Variants of a minibinder against a polymer-forming cytoskeletal protein

The target was a polymer-forming cytoskeletal protein from Chloroflexota.

Target sequence: MVKRDQRPEPDRIDVVIGEAATFSGEIRTEASVRIDGVMEGGRIETLGNVIIGPNARVRGDIRARTVSVSGAYQGDLTAQRVELLEGGRMWGTLRVASFLLDEGGYLHGELIMLTEEAVENPFEDIEEEVATETPGFDEEGGGEGNGKDRDQDQD

Starting binder sequence: SRSERLALETLRNMLSGRAFEAEEDENAPEDQARLRLRIDSGGEILEITAVFPREWREGALEIVRENQ

All structures and binding outcomes described here were predicted by computation, and none was measured in an experiment.

(1) The starting binder received threonine in place of Ser16, glutamate in place of Arg18, proline in place of Asp40 and valine in place of Arg54. In a loop, Ser16 had grazed target Leu100, while Arg18 had hydrogen-bonded to the target's Leu101 backbone and paired with its Glu103. The others had no lasting contact. Predicted affinity fell sharply, and the binder could not be placed reliably. Glutamate may have repelled Glu103, and proline may have disrupted the second strand.

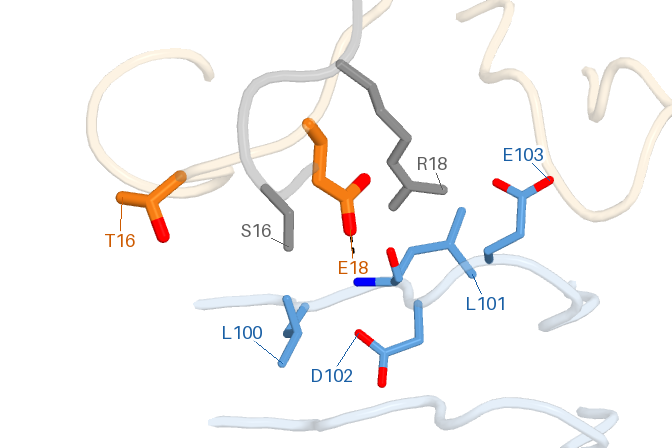
Glutamate in place of Arg18 and threonine in place of Ser16, with old side chains gray, new ones orange and target Leu100 to Glu103 blue. Each close-up shows one of several predicted models, with close polar atoms joined by dashes; the text follows the consensus of the predictions, so the two can differ.

(2) Tyrosine was put in place of binder Pro29, a loop residue without steady contact, and tryptophan in place of Val51. On the third strand, Val51 had made backbone hydrogen bonds with target Leu111 and Met113 and rested against Ile112. The modelled interaction became much weaker than the starting design's. No dependable arrangement emerged, perhaps because the bulky indole hindered strand pairing.

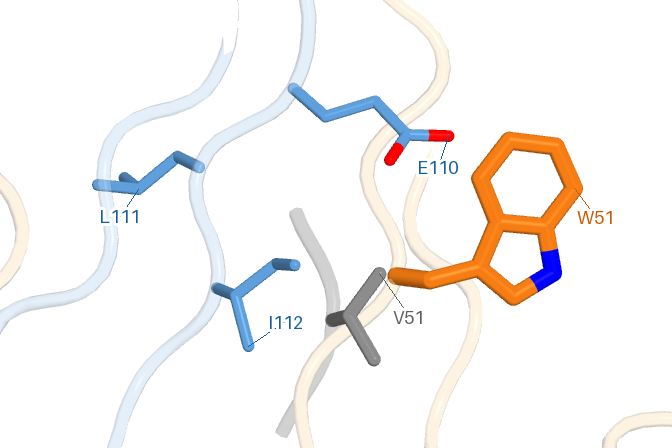
Tryptophan in place of Val51, overlaid on the earlier pose beside target Glu110, Leu111 and Ile112.

(3) This variant had histidine in place of Arg18, valine in place of Thr49, tryptophan in place of Pro53 and tyrosine in place of Glu55. Arg18 had engaged target Leu101 and Glu103, and Thr49 had paired with the backbone of target Gly109 and Leu111. Pro53 had touched target Met113, and Glu55 had skimmed target Thr115. The edits were expected to reduce affinity greatly. With no trustworthy complex, the lost salt bridge and possible crowding near Met113 remained only candidate causes.

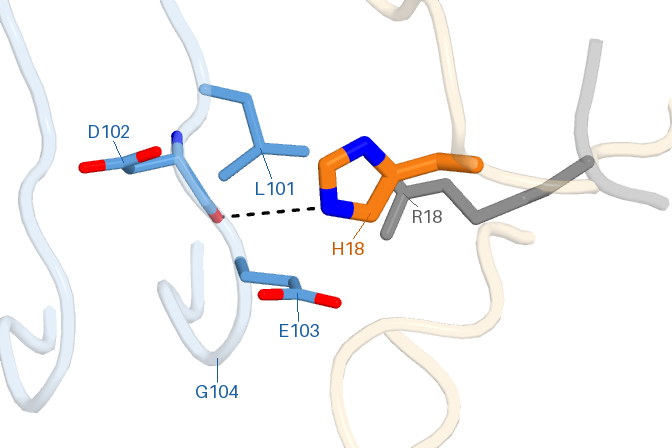
Histidine in place of Arg18, with target Leu101 to Gly104.

(4) Tryptophan in place of Met14 accompanied tyrosine in place of Arg18, the partner of target Glu103. From the first helix, Met14 had contacted target Phe99 and Leu111 and bonded to the Leu101 backbone. Predicted affinity fell, leaving the starting design as the running best. The binder shifted, and Trp14 lay against all three of those residues, but Tyr18 found no steady partner. Losing the arginine's contacts, and the salt bridge from binder Arg34 to target Glu110, may have outweighed any gain.

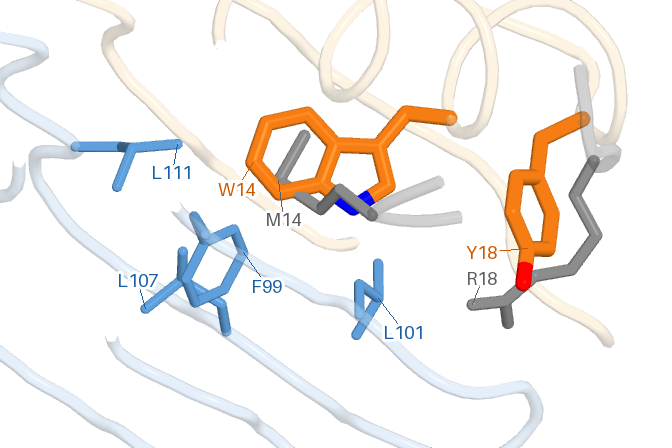
Tryptophan in place of Met14 and tyrosine in place of Arg18, with the old binder overlaid and target Phe99, Leu101, Leu107 and Leu111 drawn.

(5) The edits were tryptophan in place of Met14, methionine in place of both Gln32 and Val51, and asparagine in place of Ser41. Met14 had touched target Phe99 and Leu111, and Val51 target Ile112. On the second strand, Gln32 had lacked a steady partner, while Ser41 had bonded to the backbone of target Asp102, Gly104 and Gly105. Predicted affinity rose, and this variant became the running best. Trp14 also reached target Leu101 and Leu107, and Asn41 lay against Leu101 while bonding to Asp102 and Gly105. A shift brought binder Arg2 and Ser3 to target Glu116. The extended helix contact may have helped, but no single edit could be credited.

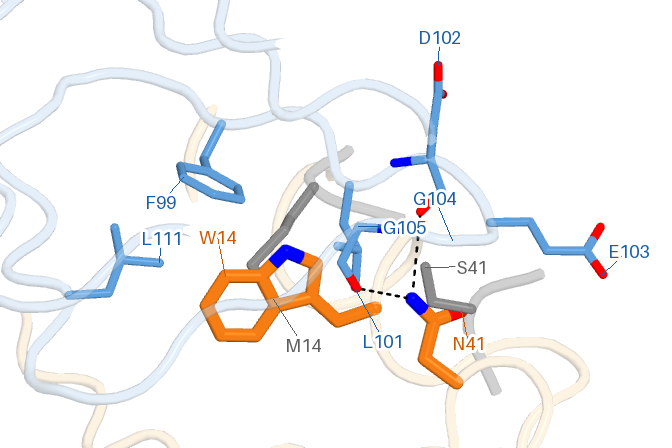
Asparagine in place of Ser41 and tryptophan in place of Met14, with target Phe99, Leu101 to Gly105, and Leu111.

(6) The running best received arginine in place of Asn13, aspartate in place of Glu47, valine in place of Met51 and tyrosine in place of Trp56. Asn13 had bonded to the target's Leu101 backbone, Glu47 had brushed target Leu107 to Gly109, Met51 had touched target Ile112, and Trp56 had covered target Met113 to Thr115. The modelled interaction weakened greatly. Arg13 made no steady contact, Tyr56 kept only Met113, and the shifted binder lost its Arg2 and Ser3 bonds to target Glu116. Any of these losses could have contributed.

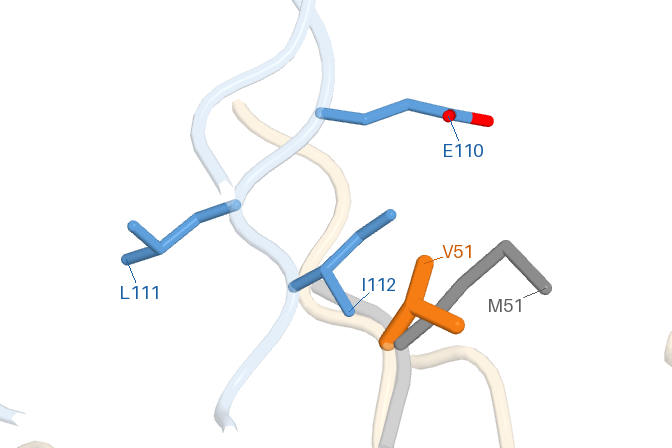
Valine in place of Met51, with the old binder overlaid beside target Glu110, Leu111 and Ile112.

(7) The sole edit was valine in place of Met51, which had lain against target Ile112. Predicted affinity dropped steeply. Valine kept that contact and the strand pairing, yet the binder moved, and Arg2 and Ser3 again lost their bonds to target Glu116. The cost seemed to lie in this distant change, since local contacts did not explain it.

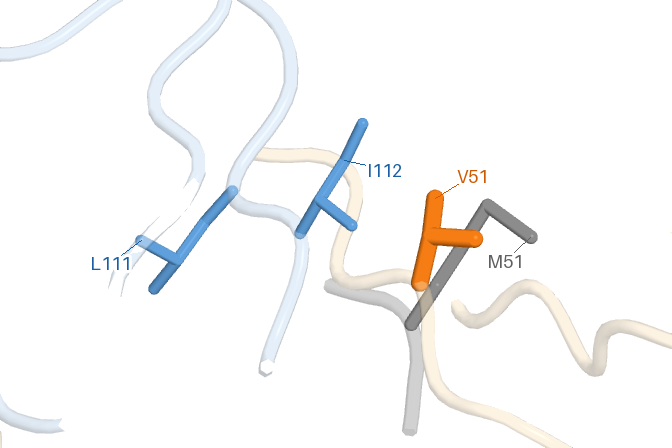
Valine in place of Met51, with target Leu111 and Ile112.

(8) Methionine was put in place of Asn13, the first-helix residue bonded to target Leu101, and lysine in place of Ala28, a loop residue without steady contact. Predicted affinity was essentially unchanged, and neither edit was kept. Lys28 found no partner, while Met13 lay against target Leu100, possibly making up for the lost hydrogen bond with nonpolar contact.

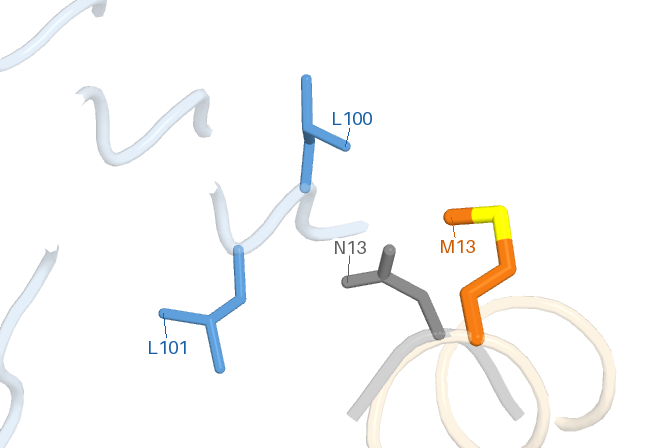
Methionine in place of Asn13, with target Leu100 and Leu101.

(9) This variant carried only phenylalanine in place of Asn13, the partner of the target's Leu101 backbone. A large reduction in affinity was expected. The ring merely grazed Leu100 and Leu101, suggesting that it gave up the hydrogen bond without fitting as flexible methionine had.

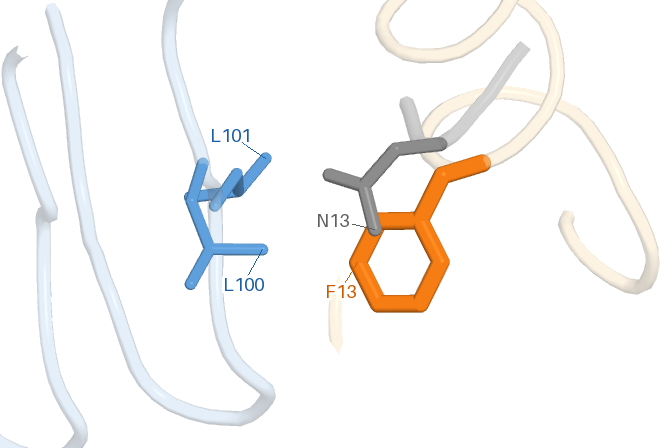
Phenylalanine in place of Asn13, with target Leu100 and Leu101.

(10) The binder received methionine in place of Arg18, leucine in place of Ala28, glutamine in place of Arg34 and phenylalanine in place of Leu46. Arg18 had touched target Leu101, Ala28 had no steady partner, and Arg34 had skimmed target Glu110. On the third strand, Leu46 had rested against target Leu101 and Tyr106. The modelled interaction was far weaker, with no reliable placement. Crowding near Tyr106 was one possibility, but the edits could not be separated.

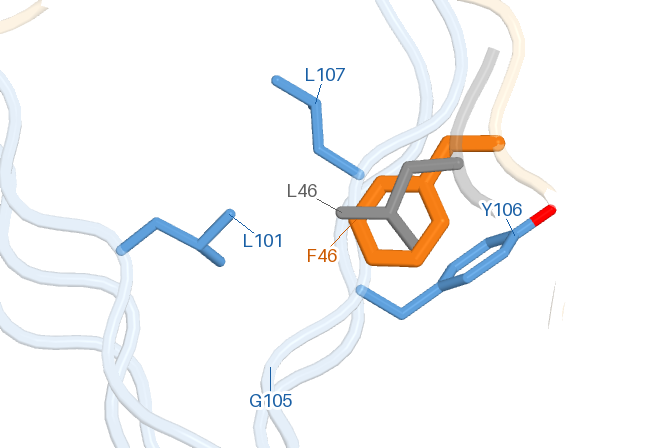
Phenylalanine in place of Leu46, with target Leu101, Gly105, Tyr106 and Leu107.

(11) Lysine was put in place of Arg2, which had formed a salt bridge from the start of the first helix to target Glu116. Predicted affinity fell markedly. Lys2 had no lasting contact, and the binder shifted, losing further helix contacts with target Glu116, Met113 and Phe99. Positive charge alone seemed insufficient, perhaps because arginine offers longer reach and more hydrogen bonds.

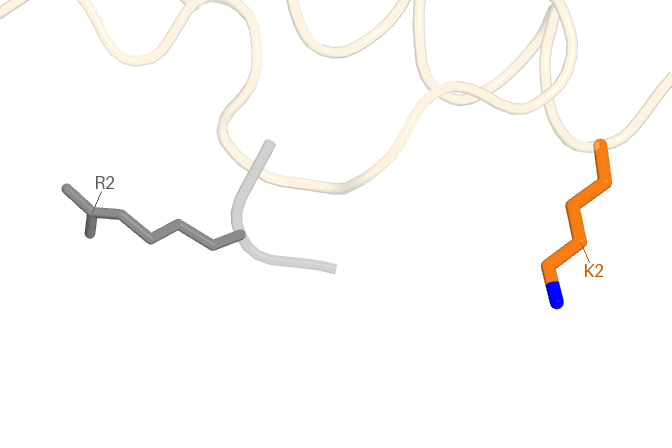
Lysine in place of Arg2, with the old binder overlaid and no target residue near enough to draw.

(12) Lysine in place of Arg2 was combined with aspartate in place of Asn41. Arg2 had paired with target Glu116, and Asn41 had engaged target Leu101, Asp102 and Gly105. The pair was expected to reduce affinity relative to the running best. Lys2 only brushed Glu116, and Asp41 bonded to target Gly104 but sat near the like charge of Glu103, probably unfavorably. The contacts did not clearly explain why the loss was smaller than with lysine alone.

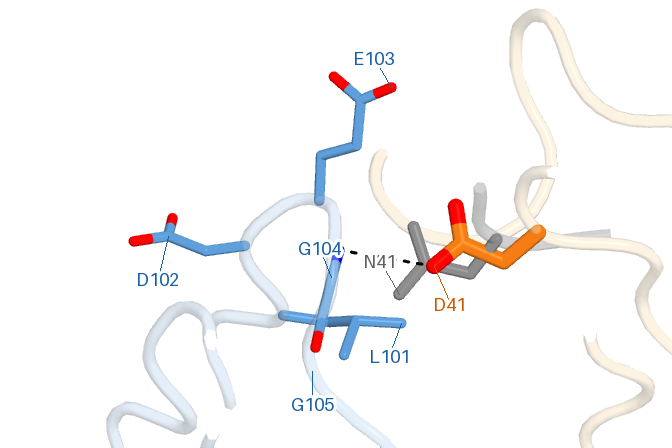
Aspartate in place of Asn41, with target Leu101 to Gly105.

(13) Asparagine in place of Gly42, a loop residue without steady contact, came with valine in place of Met51, the neighbor of target Ile112. The modelled interaction grew stronger, and both edits entered the running best. Asn42 lightly touched target Glu103 and Gly104, Val51 added contact with target Glu110, and the first helix gained contacts with target Ala97, Phe99 and Met113. Because valine alone had been harmful, Asn42 appeared to make the difference, possibly by restraining the loop.

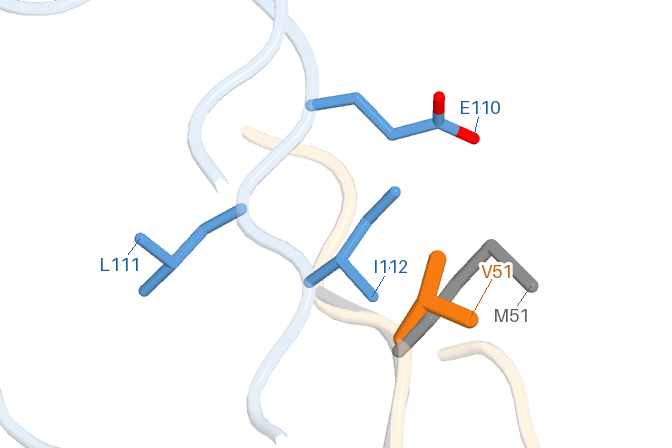
Valine in place of Met51, with target Glu110, Leu111 and Ile112.

(14) Tyrosine was put in place of Glu47, a third-strand residue paired with the backbone of target Gly109. Predicted affinity held about level, and the edit was not retained. Tyr47 preserved the pairing and lay against target His108, an extra contact that apparently added little.

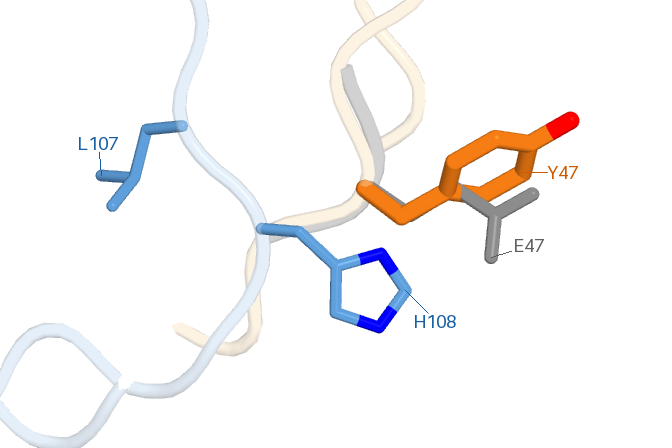
Tyrosine in place of Glu47, with the old binder overlaid beside target Leu107 and His108.

(15) Methionine was put in place of Trp14, which had contacted target Phe99, Leu101, Leu107 and Leu111 and bonded to the Phe99 backbone. Predicted affinity rose, giving a new running best. Met14 retained only the nonpolar contacts with Phe99, Leu101 and Leu111. The contacts did not explain the gain, although a flexible chain may have fitted with less strain.

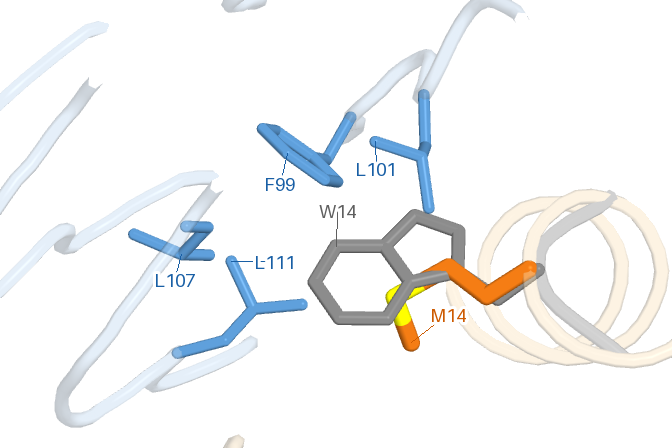
Methionine in place of Trp14, with target Phe99, Leu101, Leu107 and Leu111.

(16) This variant had aspartate in place of Glu47, the backbone partner of target Gly109. The modelled interaction was about as strong as before, so the running best stood. The hydrogen bond persisted, suggesting, as with tyrosine, that this position contributed mainly through its backbone.

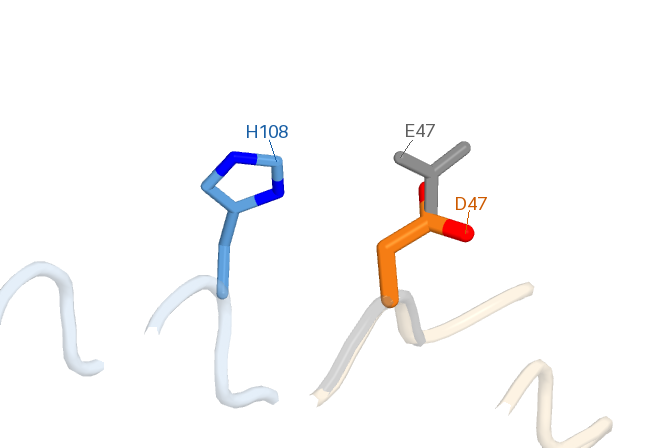
Aspartate in place of Glu47, with target His108.

The best design was variant 15, with predicted affinity far above the starting binder's and a confidently modelled interface. It carried methionine in place of Gln32 and asparagine in place of both Ser41 and Gly42.

Final binder sequence: SRSERLALETLRNMLSGRAFEAEEDENAPEDMARLRLRIDNNGEILEITAVFPREWREGALEIVRENQ

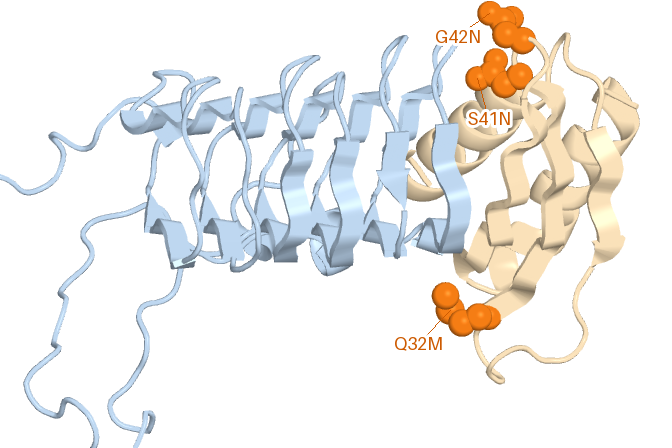
The final complex, with the target pale blue, the binder pale orange and side chains that differ from the start as orange spheres.

Overall, the predictions favored a binder strand pairing through positions 47, 49 and 51 with the backbone of target Gly109, Leu111 and Met113. Nonpolar side chains surrounded it: flexible Met14 against target Phe99, Leu101 and Leu111, Leu46 and Ile48 against target Tyr106 and Leu107, and Phe52 and Trp56 against target Met113. The favored polar residues were Arg2 and Ser3 at target Glu116, Asn13 and Arg18 at the target's Leu101 backbone, and Asn41 and Asn42 beside the target loop from Asp102 to Gly105.

The predictions disfavored lysine at binder position 2 and phenylalanine at 13. Less certainly, because the edits came in groups, they disfavored replacing Arg18, placing acidic residues near target Glu103, and putting aromatic rings at 46, 51 or 53. Position 47 tolerated both replacements tried, whereas the choice between valine and methionine at 51 depended on the rest of the binder.